Scientist: The target is E3 ubiquitin-protein ligase BRE1A: GPLGSDEILMEEIKDYKARLTCPCCNMRKKDAVLTKCFHVFCFECVKTRYDTRQRKCPKCNAAFGANDFHRIYIG

The starting nanobody, numbered sequentially along its chain, is: EVQLVESGGGQVETGGSLRLSCQASGSTSSIDNVAWFRQRPGKEREFVATIRMSDNFKTYGSSVKGRFTISRDNAKSTVYLQMNSLKPEDTAVYYCYASLEDSESWGQGTQVTVSS

Structure prediction before any mutation:
């Protein structure tokens, strides 16, 4: 038949992991927030954009400065 | 326009707990996110916690991981910050903040003092 219960569970796990994964790099977990727009990415992608002076939110292009990104935990 | 009023601040001993409230009024359906920031003496405001109003997605600053919890009561247009296991380093003025599509609003702040 179509997907079994093990295959359905594996697809749900993959969907969950994708929602927690940084949309910029598609590799690292989301662990940073931009506090001007409250969009969430991995810290490395945000820090790299800050350091290379590409200091705009990857999703909405809102500008951010040194005090506008922070490490977070998702609750 | 949105107005924010914080309450629940005060003095507490190390290891104690406090619950801050942020009551919103005005065009509250326009709020996208509610957040708590704090300003320690001589320091810039820092991020503490946020909740996205559309789906209750919650994030926390690393310094408060596992100790603080943000929550909301839609019927009262109120957002709470439950602060447990308080430390002297948590002493600060705590500000409620709301983001809207094209604007932002800040509360007046409430003082939290954690004594040794």
């Amino acid at each position: 038949g179509p997907l079994g219960s093990d295959e359905i569970l594996m697809e749900e796990i993959k969907d969950y992991k994708a929602r927690l994964t940084c949309p910029c790099c598609n590799m690292r977990k989301k662990d940073a927030v931009l506090t001007k727009c409250f969009h969430v990415f991995c810290f490395e992608c945000v820090k790299t954009r800050y350091d290379t002076r590409q200091r705009k939110c990857p999703k909405c292009n809102a500008a951010f400065g040194a005090n506008d990104f922070h490490r977070i935990y998702i609750g | 326009e949105v107005q924010l009023v914080e309450s629940g601040g005060g003095q507490v001993e190390t290891g104690g707990s406090l619950r801050l409230s942020c009551q919103a009024s005005g065009s509250t359906s326009s709020i996208d996110n509610v957040a708590w920031f704090r300003q320690r003496p001589g320091k810039e405001r820092e991020f503490v916690a946020t909740i996205r109003m559309s789906d209750n997605f919650k994030t926390y600053g690393s310094s408060v991981k596992g100790r603080f919890t943000i929550s909301r009561d839609n019927a009262k247009s109120t957002v709470y910050l439950q602060m447990n296991s308080l430390k002297p380093e948590d002493t600060a003025v705590y500000y409620c903040y709301a983001s809207l599509e094209d604007s932002e609003s800040w509360g007046q702040g409430t003082q939290v003092t954690v004594s040794s």

Colleague: Every structure and effect on binding here is a prediction, with nothing measured.

Scientist: Would you expect N33W, K58T and Y97W together to destabilise the complex?

Colleague: Yes, it is likely destabilised. Originally, the binder's N33 in CDR1 and Y97 in CDR3 rest against target F38, while K58 in CDR2 makes a backbone hydrogen bond with target G75. The mutant has no reliable pose. The tryptophans may crowd F38, but no substitution can be blamed individually.

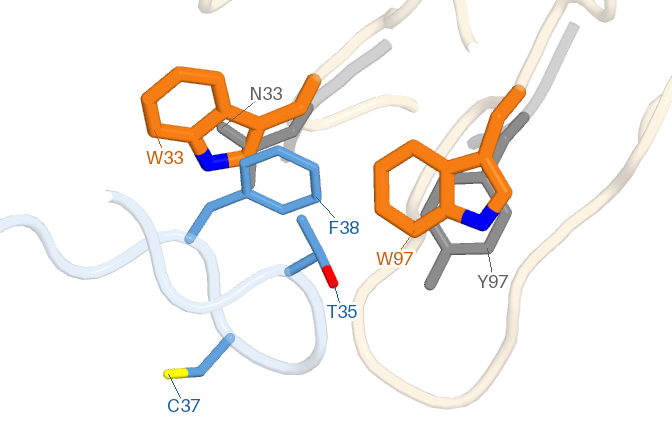
N33W and Y97W near T35, C37 and F38, with old side chains gray, new ones orange and target residues blue. Here and below, any dashes link polar atoms that lie close in one sampled model; the discussion ignores those that don't recur across predictions.

Scientist: Is Y97V alone going to bind the target worse?

Colleague: Yes, it is predicted to bind worse, and its position on the target becomes uncertain. Valine is hydrophobic but short, so it probably cannot replace the tyrosine ring against target F38.

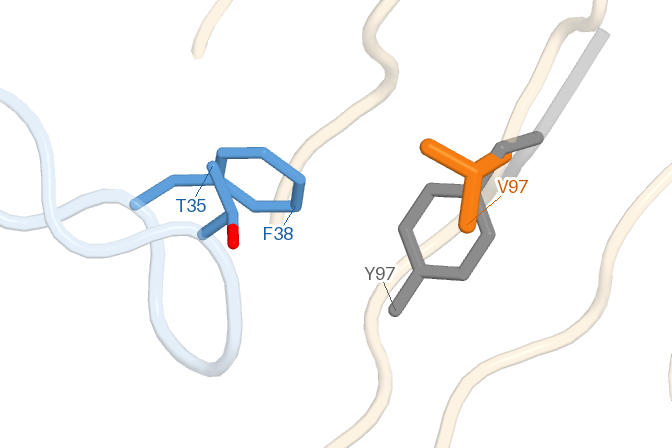
Y97V with target T35 and F38.

Scientist: What would you expect A35Y to do to binding strength?

Colleague: Probably weaken it. This CDR1 alanine also touches target F38, and with tyrosine no convincing pose emerges. There may be room for only a small side chain.

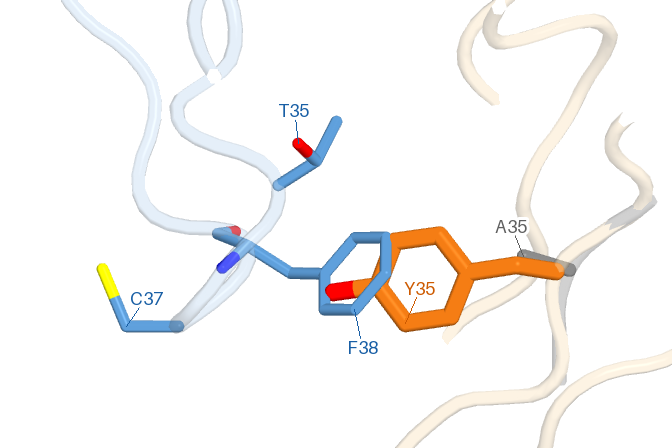
A35Y laid onto the earlier design's pose, near target T35, C37 and F38.

Scientist: Which way do A35F, T50V and T59I together shift affinity?

Colleague: Downward; affinity likely drops. The binder's A35 and T50 meet target F38, and T59 meets target I72, but the mutant cannot be placed reliably. Another ring at 35 is a plausible culprit, though the accompanying CDR2 substitutions could contribute.

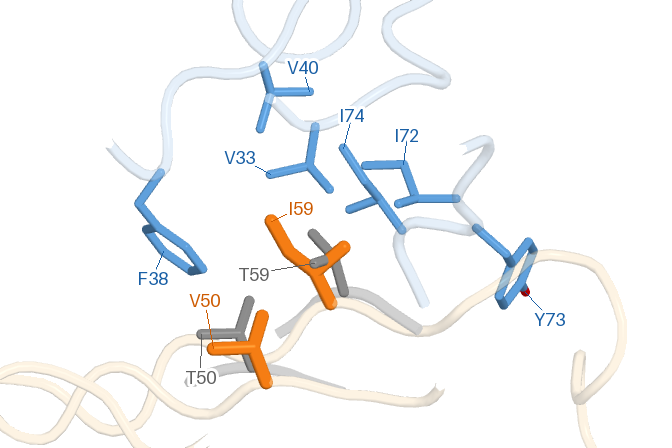
T59I and T50V with target residues including V33, F38, V40 and I72.

Scientist: Rate T59M, made on the starting design: helps, hurts, or neutral?

Colleague: It is predicted to help, and becomes the running best. Threonine reaches only target I72, whereas methionine also reaches target V33 and V40. Its long, flexible side chain seems to suit this hydrophobic strand surface, although framework F37 on the binder loses contact with target F38.

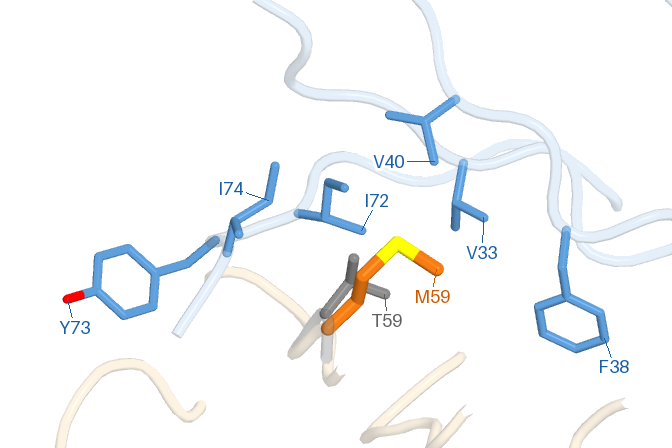
T59M with target residues including V33, V40 and I72.

Scientist: True or false: adding T50H, M53S and S99L makes binding less tight than the running best's.

Colleague: False; predicted binding is tighter, and all three carry forward. The binder's H50 meets target F38 as threonine did, and L99 in CDR3 adds target C37 to serine's contact with F38. Position 53 in CDR2 has no lasting contact either way. The binder's M59 now touches F38 too. Fuller packing around that ring may explain the gain, but this mutant cannot divide the credit.

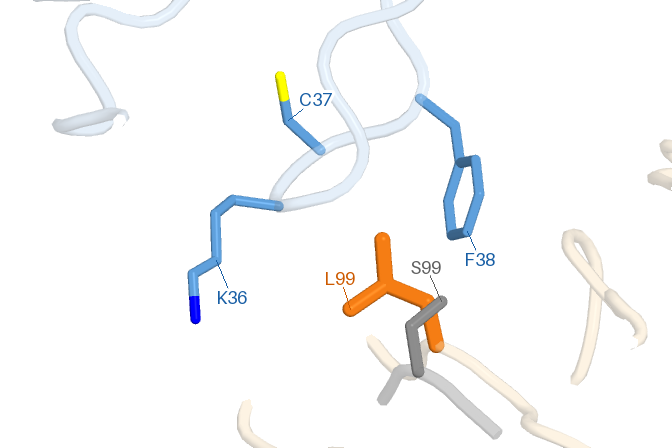
S99L with target K36, C37 and F38.

Scientist: Would you expect V34L to destabilise the complex?

Colleague: No, it is likely stabilised, making this the running best. Neither side chain at this CDR1 position holds a contact with the target, but framework S62 picks up a backbone hydrogen bond to target R71, also seen in the starting design. Leucine may act indirectly, through the nanobody's internal packing.

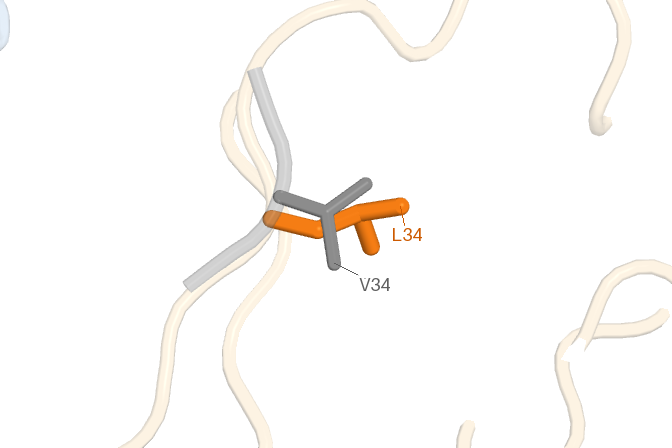
V34L, with no target residue close enough to draw.

Scientist: Is the D32N mutant going to bind worse?

Colleague: No, about equally in the predictions, so D32 stays. Neither residue at this CDR1 position consistently touches the target, which may be why removing the charge matters little.

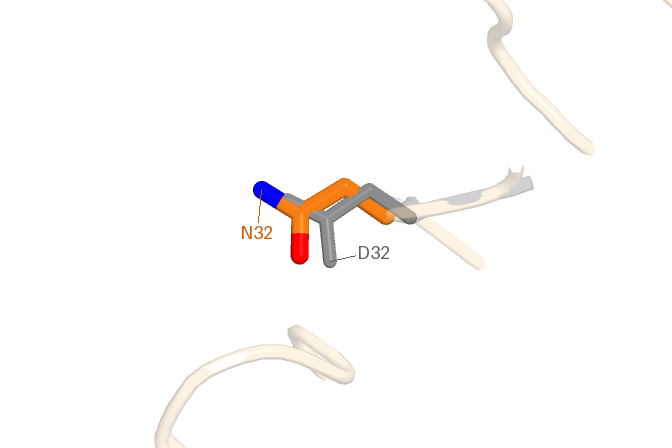
D32N, with no target residue near enough to show.

Scientist: What would you expect from F57H, if anything?

Colleague: Probably weaker binding. The binder's F57 in CDR2 lies against target I74. Histidine keeps that contact, but its smaller, more polar ring is presumably a poorer partner for isoleucine.

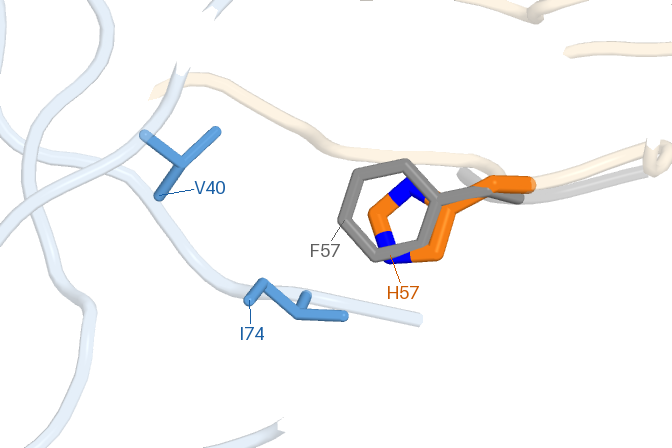
F57H with target V40 and I74.

Scientist: Predict the direction in which H50T shifts affinity.

Colleague: Affinity likely drops. Both residues touch target F38, but histidine's ring may cover it better. This reversal isolates position 50 and suggests that histidine contributes to the earlier three-substitution gain.

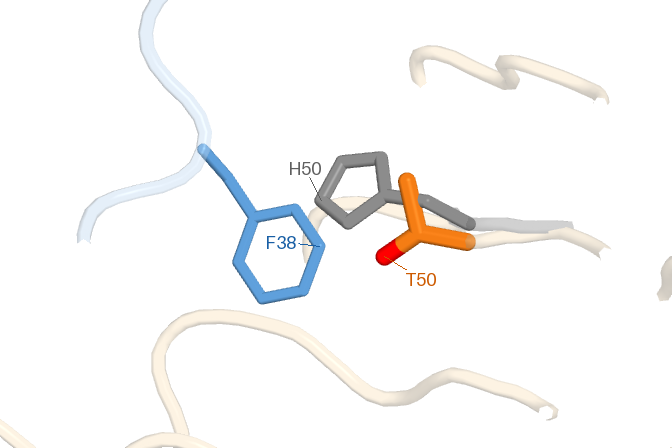
H50T with target F38.

Scientist: How would you rate N33R, F57Y and Y97F together?

Colleague: They hurt badly in the predictions. The binder's positions 33 and 97 still meet target F38, and 57 still meets I74. However, its K58 loses the backbone hydrogen bond to target G75, and framework Y60 loses contact with that same residue. The target's chain end seems less securely held, though which substitution is responsible is unclear.

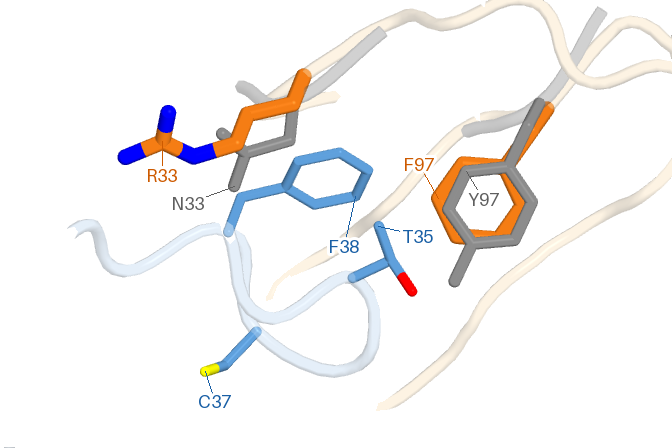
N33R and Y97F with target T35, C37 and F38.

Scientist: True or false: N33F binds less tightly than the running best.

Colleague: True, it is predicted to bind far less tightly. Phenylalanine touches target F38 as asparagine does, but the binder's M59 no longer reaches that ring. Extra bulk at 33 may disturb how F38 sits among its neighbours.

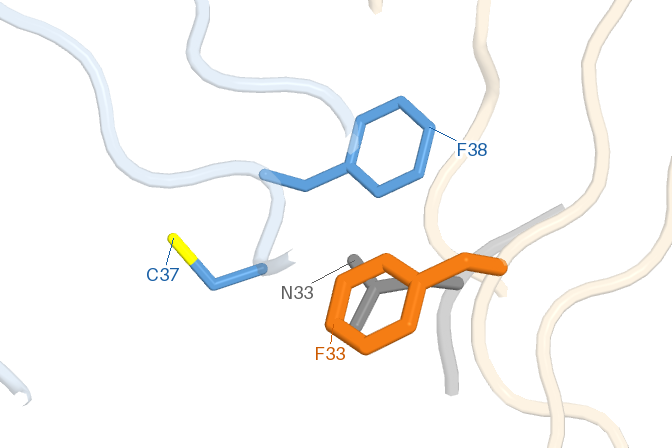
N33F with target C37 and F38.

Scientist: Would you expect F57D to destabilise the complex?

Colleague: Yes, it is likely destabilised. Short, charged aspartate gives up the contact with target I74 and finds no stable replacement. Like the histidine result, this suggests a need for a hydrophobic side chain.

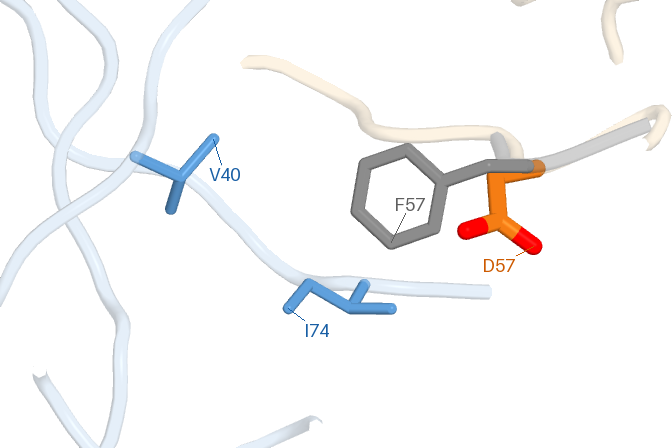
F57D with target V40 and I74.

Scientist: Is N56G going to bind worse?

Colleague: No, expected binding is about the same, and N56 stays. Although this CDR2 position neighbours the binder's F57, neither asparagine nor glycine keeps up a contact with the target.

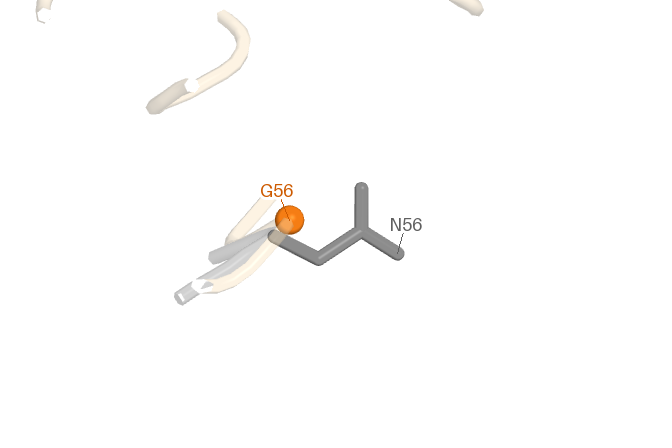
N56G, with no target residue within drawing range.

Scientist: Tell me what you would expect Y97A to do to binding.

Colleague: Probably weaken it greatly. Alanine removes the ring that rests on target F38, and no dependable pose remains. Taken with the valine mutant, this suggests that small aliphatic side chains leave too much space unfilled.

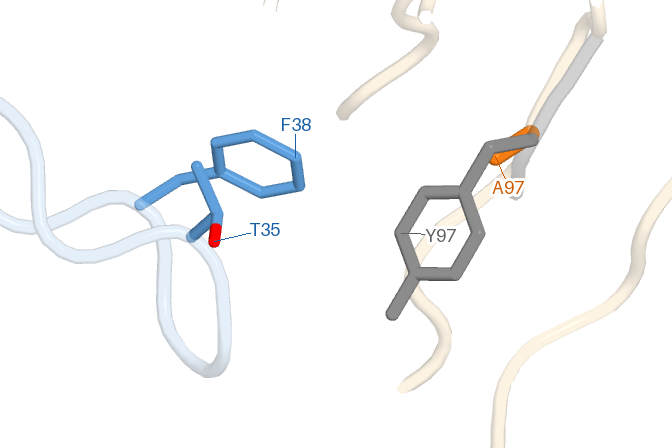
Y97A with target T35 and F38.

Scientist: In which direction does N33I move affinity?

Colleague: Downward, and likely by a lot. Asparagine sits against target F38, whereas the isoleucine mutant has no trustworthy pose. Both hydrophobic replacements fare badly alone, so asparagine's compact shape or polar amide may matter.

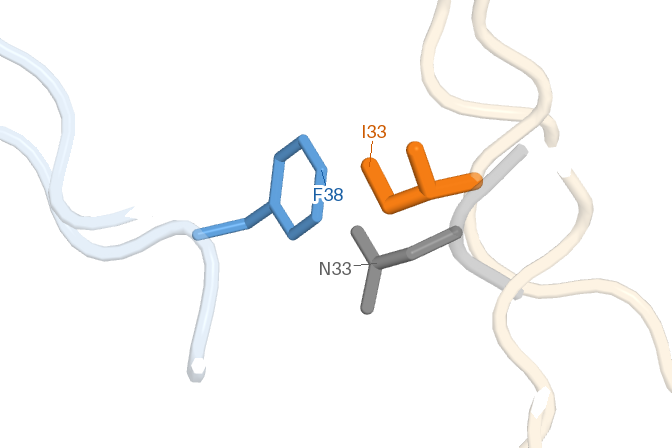
N33I with target F38.

Scientist: Rate H50I, K58M and L99E as a set.

Colleague: They are predicted to hurt severely. In the running best, H50 touches target F38, L99 touches C37 and F38, and K58 bonds to G75. The mutant's placement is unresolved. Losing histidine's ring and putting a charge beside a hydrophobic patch could both be costly, but their effects cannot be separated.

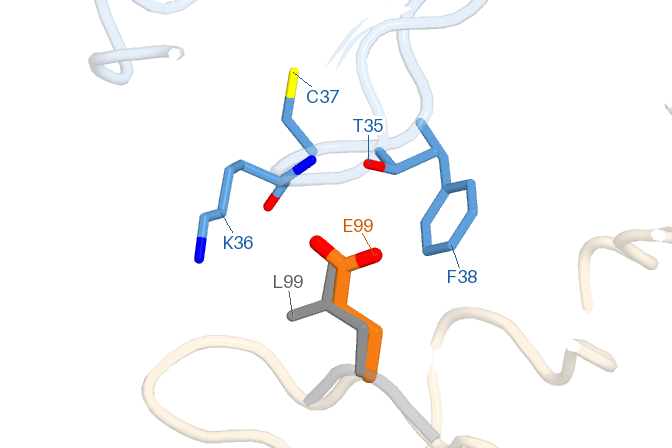
L99E laid onto the earlier design's pose, near target T35, K36, C37 and F38.

Scientist: True or false: A35L with F57Y and K58L binds less tightly than the running best.

Colleague: True; modelled binding is far weaker. The original residues meet target F38, I74 and G75 respectively, but the mutant settles into no clear pose. Crowding at the binder's position 35 would fit the tyrosine and phenylalanine mutants there, without clearing the other substitutions.

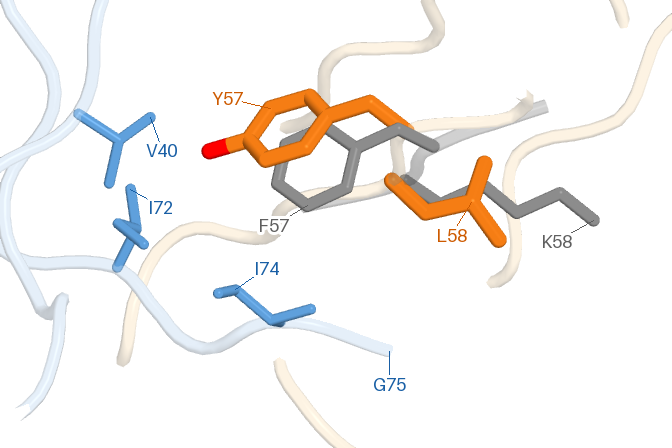
F57Y and K58L laid onto the earlier design's pose, near target V40, I72, I74 and G75.

Scientist: Would you expect H50T, K58I and M59T together to destabilise the complex?

Colleague: Yes, it is likely much less stable. The binder's T50 still touches target F38, and I58 keeps the bond to G75, which uses backbone atoms. But T59 retains only target I72, giving up V33, F38 and V40, and the binder's F57 newly reaching V40 evidently does not compensate. Both reversals undo substitutions favoured individually, while K58I's own effect is unknown.

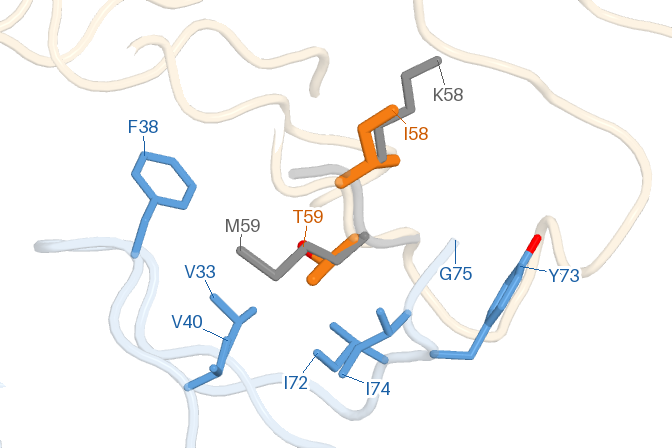
M59T and K58I with target residues including V33, F38, V40, I72 and G75.

Scientist: Which design comes out best overall?

Colleague: The one carrying V34L, T50H, M53S, T59M and S99L: EVQLVESGGGQVETGGSLRLSCQASGSTSSIDNLAWFRQRPGKEREFVAHIRSSDNFKMYGSSVKGRFTISRDNAKSTVYLQMNSLKPEDTAVYYCYALLEDSESWGQGTQVTVSS

Its predicted binding is far better than the starting design's, with moderate confidence in the interface.

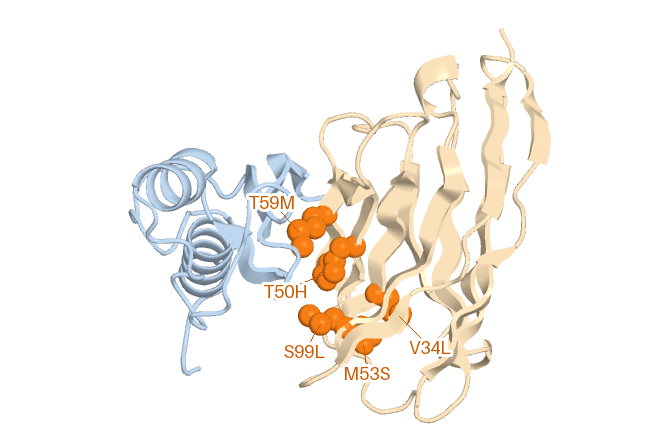
The final complex, target pale blue and binder pale orange, with side chains that differ from the start as orange spheres.

Scientist: So what does this target want from a binder?

Colleague: The predictions favour a close fit around target F38: compact N33 and A35, the rings of H50 and Y97, and L99, which also reaches target C37, though its benefit is never isolated. The binder's framework F37 and F47 pack there too. On the neighbouring hydrophobic surface, they favour a long, flexible M59 spanning target V33, F38, V40 and I72, and a nonpolar F57 against I74. Leucine at the binder's 34 seems to help indirectly.

The modelled interface also rests on backbone hydrogen bonds from the binder's K58, Y60 and S62 to target G75, Y73 and R71 respectively, and on a hydrogen bond from framework E44 to target N67. The predictions argue against enlarging binder position 35, putting bulky or hydrophobic residues at 33, shrinking 97, making 57 polar or charged, and returning 50 or 59 to threonine.